A minibinder against a DUF3800 protein from Actinomycetes

The target is a DUF3800 domain-containing protein from Actinomycetes, possibly represented here by just one domain.

Target sequence: MTPLSWDPTPGAHIYVDESTAGDYLLMGAVVASADAPQMRSVMRGLLLPGSRSLHMRKEQKRAATILSTVVGLGPKVAIFRVSRTTPALDARRATVHALAELACQLRADRVVFDTIDSMSARDRAWVIEGVHLAGEPTPPFGYHHQRRHEEPLLWIPDAVGWAWARGGQHRRAVERICYLVDL

The site is largely helical. It includes the target's Asp90, Arg93, Ala94, His97, Ala98 and Glu101, its Glu129, His132 and Leu133, and residues near both chain ends, among them Leu4, Ser5, Asp7 and Leu183. The binder has 67 residues and presents two helices.

Starting design: GLTKDEKETLEFYKEAGKIAKAMDKANKKAKEEGSEAGKKAFEALTEIRRQFRKRFVKFLSEADERQ

At the outset, the binder's first helix rests Tyr13 against the target's His132 and Leu133 and pairs Lys31 with Asp7. Its second helix supplies hydrophobic contacts through Phe42, Phe52, Phe56, Val57 and Leu60, with salt bridges from Arg53 to the target's Glu101 and from Asp64 to Arg93. Every structure and binding outcome here is computed, not measured. Each step mutates the binder and is compared with the baseline, the best design so far.

The first step combines Ala16→Arg, Leu60→Phe and Ser61→Asp, and the predicted interaction loses much of its strength against the baseline. Ala16 originally grazes the target's Leu133, Leu60 lies against Arg93, and Ser61 brushes Asp90 and Arg93. The variant cannot be placed reliably. Extra bulk or a carboxylate near the target's Asp90 could be responsible, but the mutations cannot be judged separately, and all are dropped.

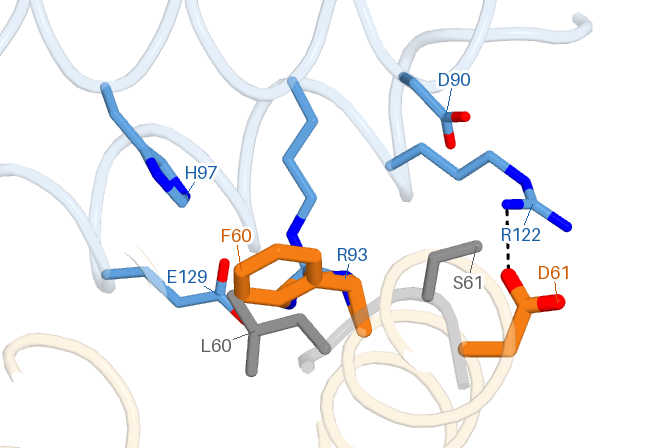
Leu60→Phe and Ser61→Asp near the target's Asp90, Arg93 and His97, with old side chains in gray, new ones in orange and target residues in blue. The close-ups each come from a single predicted structure, whose polar contacts are dashed; the description keeps to bonds found in a majority of the models.

In the Val57→Ile variant, the modelled bond with the target is far stronger than in the baseline. Valine, on the second helix, contacts the target's Asp90 and Ala94. Isoleucine keeps both and reaches Arg93, while the binder's Arg53 gains contact with Ala98. One added carbon probably fills spare room while preserving the branched, nonpolar shape. This variant becomes the baseline.

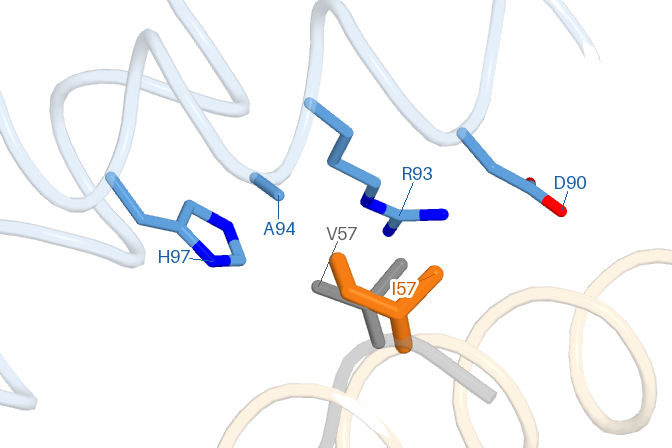
Val57→Ile with the target's Asp90, Arg93, Ala94 and His97.

Phe56→Tyr yields a binder predicted to grip the target much less firmly. Both rings lie against the target's His97 and Leu133, so the contacts do not explain the loss. The added hydroxyl may be costly to bury there. Phe56 stays.

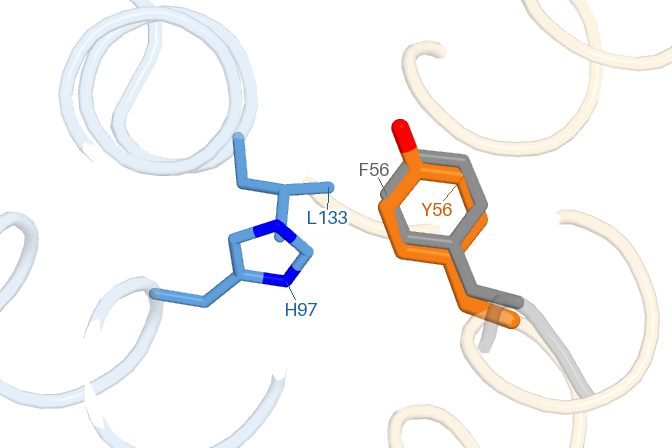
Phe56→Tyr with the target's His97 and Leu133.

With Gly1→Met, Gly17→Ala and Ala20→Ile together, the computed interaction is severely undermined. Positions 1 and 20 have no lasting target contact before or after, while the new Ala17, in the first helix, skims the target's His132, Leu133 and Gly135. The binder shifts, and its Tyr13 loses His132 and Leu133 while its Phe52 loses Leu133. Its Lys14 meets His132, and its Lys21 reaches Gly135 but approaches the like-charged Arg107. The set is discarded.

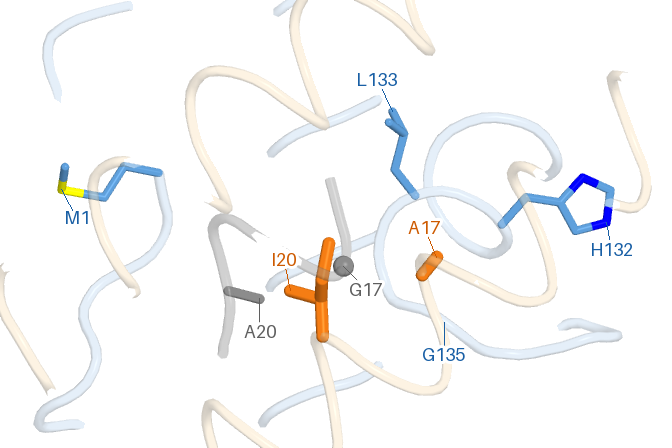
Gly17→Ala and Ala20→Ile with the target's Met1, His132, Leu133 and Gly135.

With Ala20→Ile alone, predicted recognition of the target is far poorer. Neither side chain holds a steady target contact, yet the binder again moves, with Lys14 gaining the target's His132 and Ile57 losing Asp90. This mutation could therefore account for much of the previous loss, perhaps because its bulk alters how the first helix sits. Alanine is retained.

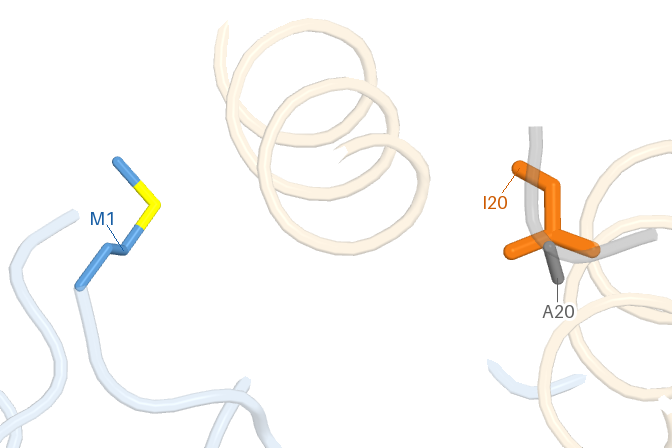
Ala20→Ile with the target's Met1.

The interaction modelled for Lys54→His falls far below the baseline in strength. The lysine, on the second helix, only grazes the target's Leu183, and the histidine variant has no dependable placement. So light a contact does little to explain the result, though a flexible positive side chain may suit the neighborhood of the target's C-terminus. Lys54 remains.

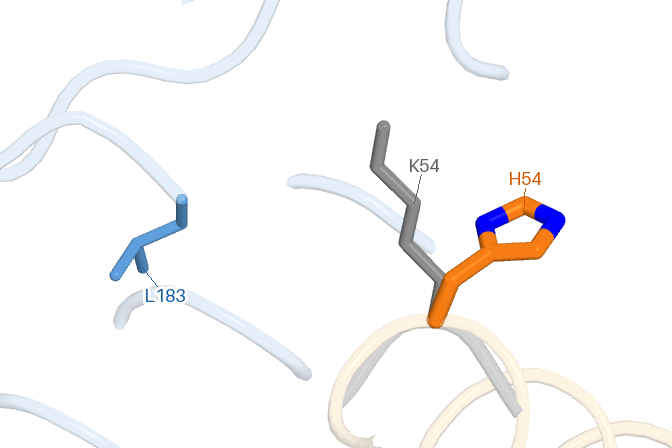
Lys54→His, laid onto the earlier design's pose, with the target's Leu183.

In the Leu60→Asn variant, the predicted bond is weaker than in the baseline. Asparagine still lies against the target's Arg93, and the binder's Ala16, Met23 and Asn27 gain contacts with Leu133, Leu4 and Ser5, respectively. These do not compensate, possibly because a polar amide covers the aliphatic stem of arginine less well than leucine does. The mutation is set aside.

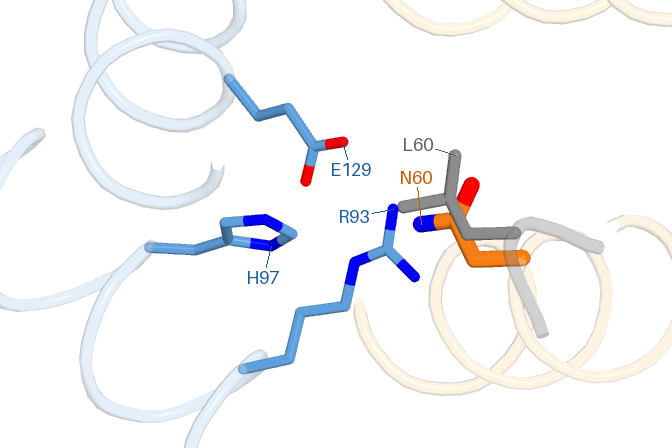
Leu60→Asn with the target's Arg93, His97 and Glu129.

Asn27→Ser gives a binder expected to hold the target far less firmly. The asparagine, on the first helix, makes only glancing contact with the target's Leu4, yet the serine variant finds no reliable binding position. The shorter side chain may lack the reach needed near the target's N-terminus. Asn27 is kept.

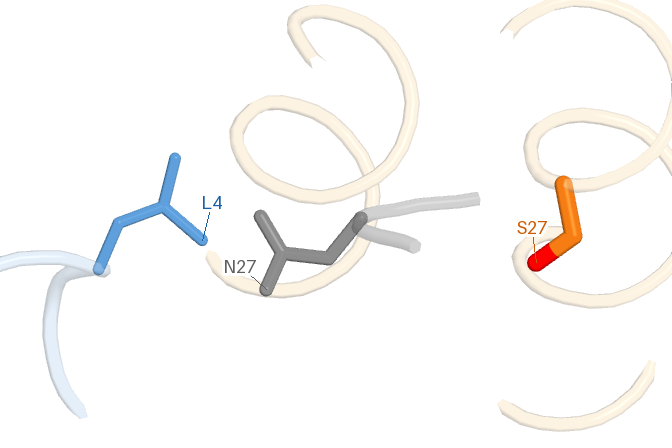
Asn27→Ser, laid onto the earlier design's pose, with the target's Leu4.

Arg53→Trp greatly undermines the predicted interaction. Arginine lies along the target's Ala98 and Leu183 and forms a salt bridge with Glu101. Tryptophan offers nonpolar surface but no charge, and the resulting complex is too uncertain to assign contacts. The baseline stands.

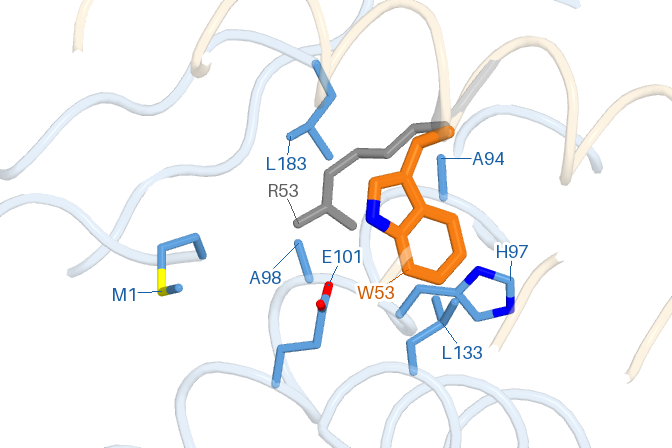
Arg53→Trp, laid onto the earlier design's pose, with target residues including Ala98, Glu101 and Leu183.

In the variant carrying Arg50→Lys, Lys54→Arg and Leu60→Tyr, computed recognition is much poorer. Position 50 keeps a faint contact with the target's Asp182 but loses one with Leu183, which position 54 still brushes. Tyr60 extends beyond Arg93 to Asp90 and His97 and hydrogen-bonds to the backbone of Asp90 and Ala94. The binder also gains contacts from Ala16 to Leu133 and from Lys31 to Asp7, but Ile57 loses Arg93. The tyrosine may crowd that isoleucine, although no single mutation can be blamed. None is carried forward.

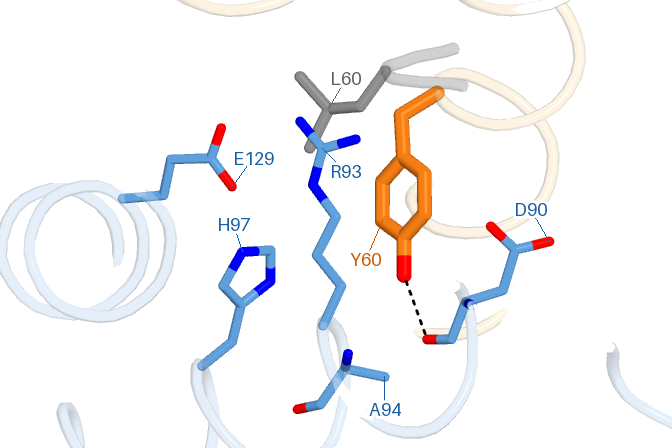
Leu60→Tyr with the target's Asp90, Arg93, Ala94 and His97.

The Tyr13→Phe variant loses a great deal of predicted strength against the baseline. The ring still meets the target's His132 and Leu133, while the binder's Ala16 gains Leu133 and its Lys31 forms a salt bridge with Asp7. The contacts leave the loss unexplained. The hydroxyl evidently matters to the prediction, though no hydrogen-bond partner is identified, and tyrosine stays.

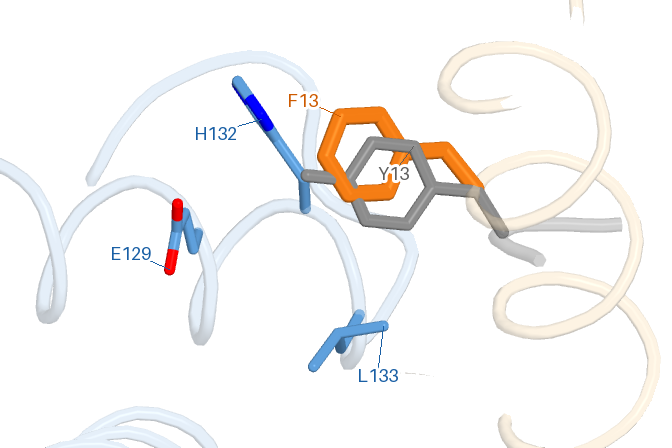
Tyr13→Phe with the target's Glu129, His132 and Leu133.

With Arg53→Phe, the modelled bond is far weaker than in the baseline. Phenylalanine cannot reproduce the salt bridge to the target's Glu101, and the variant has no trustworthy placement. The agreement with tryptophan suggests that this position needs arginine's charge, its slender reach, or both. Arg53 is retained.

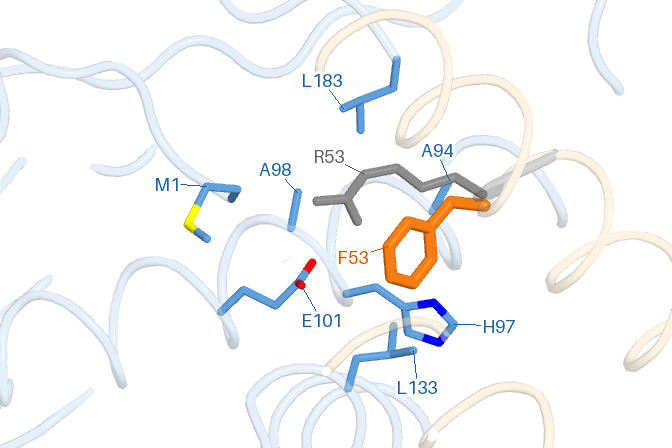
Arg53→Phe, laid onto the earlier design's pose, with target residues including Ala98, Glu101 and Leu183.

Leu60→His yields a binder with a much looser predicted grip. Histidine keeps contact with the target's Arg93 and adds a hydrogen bond to it. Elsewhere, the binder's Ala16 gains Leu133 and its Arg53 loses Ala98. As with asparagine, a polar group seems a poor exchange for leucine's nonpolar surface, and the mutation is rejected.

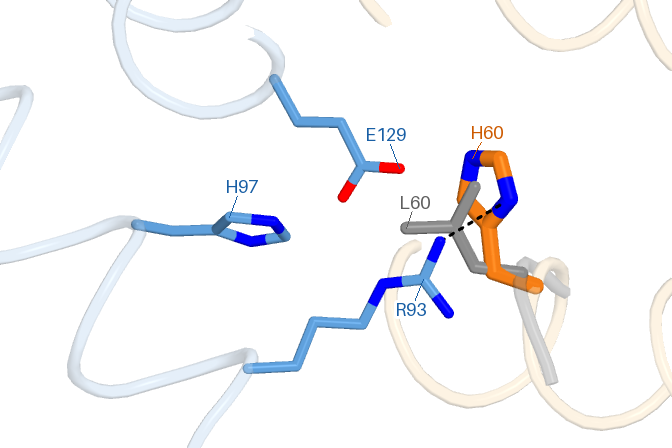
Leu60→His with the target's Arg93, His97 and Glu129.

Phe42→Ala sharply undermines the computed interaction. In the baseline this second-helix ring only skims the target's Leu4, but without it the binder cannot be positioned with confidence. The ring may support the binder's own fold as well as the contact. Phe42 stays.

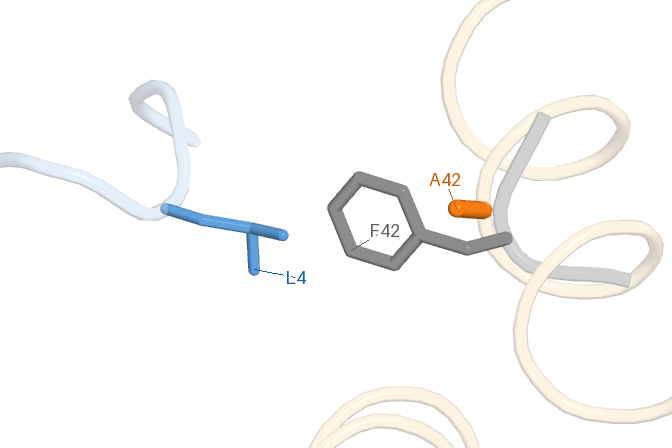
Phe42→Ala, laid onto the earlier design's pose, with the target's Leu4.

With Gly1→Met, Thr9→Ile and Asp24→Gln, predicted recognition is better than in the baseline. None of these positions, at the N-terminus and in the first helix, has a steady target contact before or after. Elsewhere, the binder's Ala16 settles against the target's Leu133 and its Met23 against Leu4, while Asn27 hydrogen-bonds to the backbone of Ser5. The effect is presumably indirect, perhaps a better-seated first helix, and cannot be credited to one mutation. All three are carried forward.

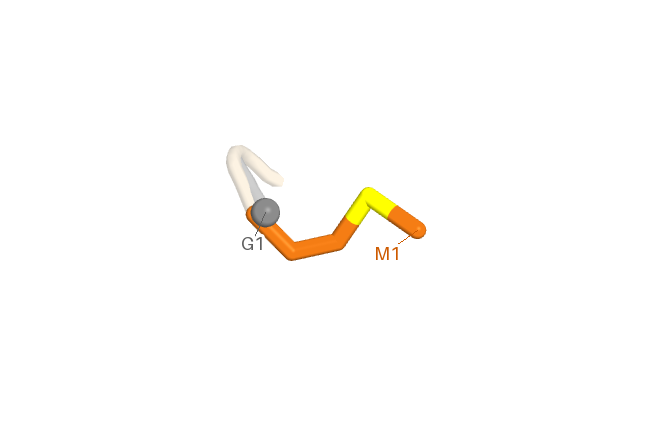
Gly1→Met, with no target residue close enough to be drawn.

This design, with Gly1→Met, Thr9→Ile, Asp24→Gln and Val57→Ile, is the best overall. Its interface is modelled with confidence, and its predicted binding is far stronger than that of the starting design.

Final design: MLTKDEKEILEFYKEAGKIAKAMQKANKKAKEEGSEAGKKAFEALTEIRRQFRKRFIKFLSEADERQ

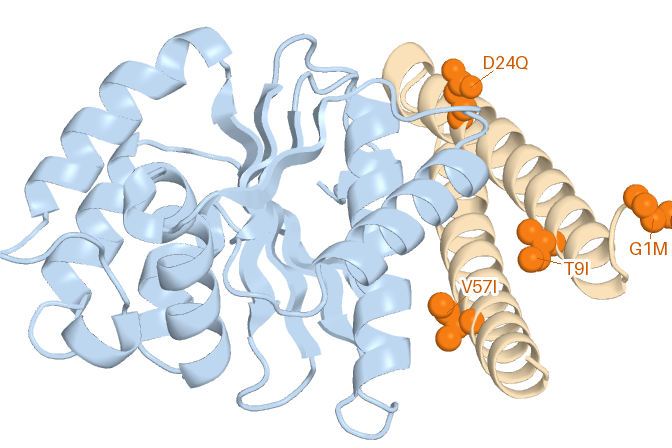
The whole final complex, with the target in pale blue, the binder in pale orange and side chains that differ from the start as orange spheres.

For this target, the predictions favor a closely fitted second helix, with isoleucine at binder position 57 against the target's Asp90, Arg93 and Ala94, leucine at 60 along Arg93, and phenylalanine at 56 against His97 and Leu133. They favor arginine at 53, paired with Glu101, and tyrosine at 13, against His132 and Leu133. Near the target's N-terminus they favor keeping the binder's Asn27 and Phe42, and near its C-terminus Lys54. Salt bridges from the binder's Lys31, Arg49 and Asp64 to Asp7, Glu101 and Arg93, respectively, accompany these contacts in the final model, though none is tested directly. The predictions argue against aromatics at 53, polar replacements at 60, a hydroxyl at 56 and bulk at 20, and they show that added contacts alone are no assurance of a better fit.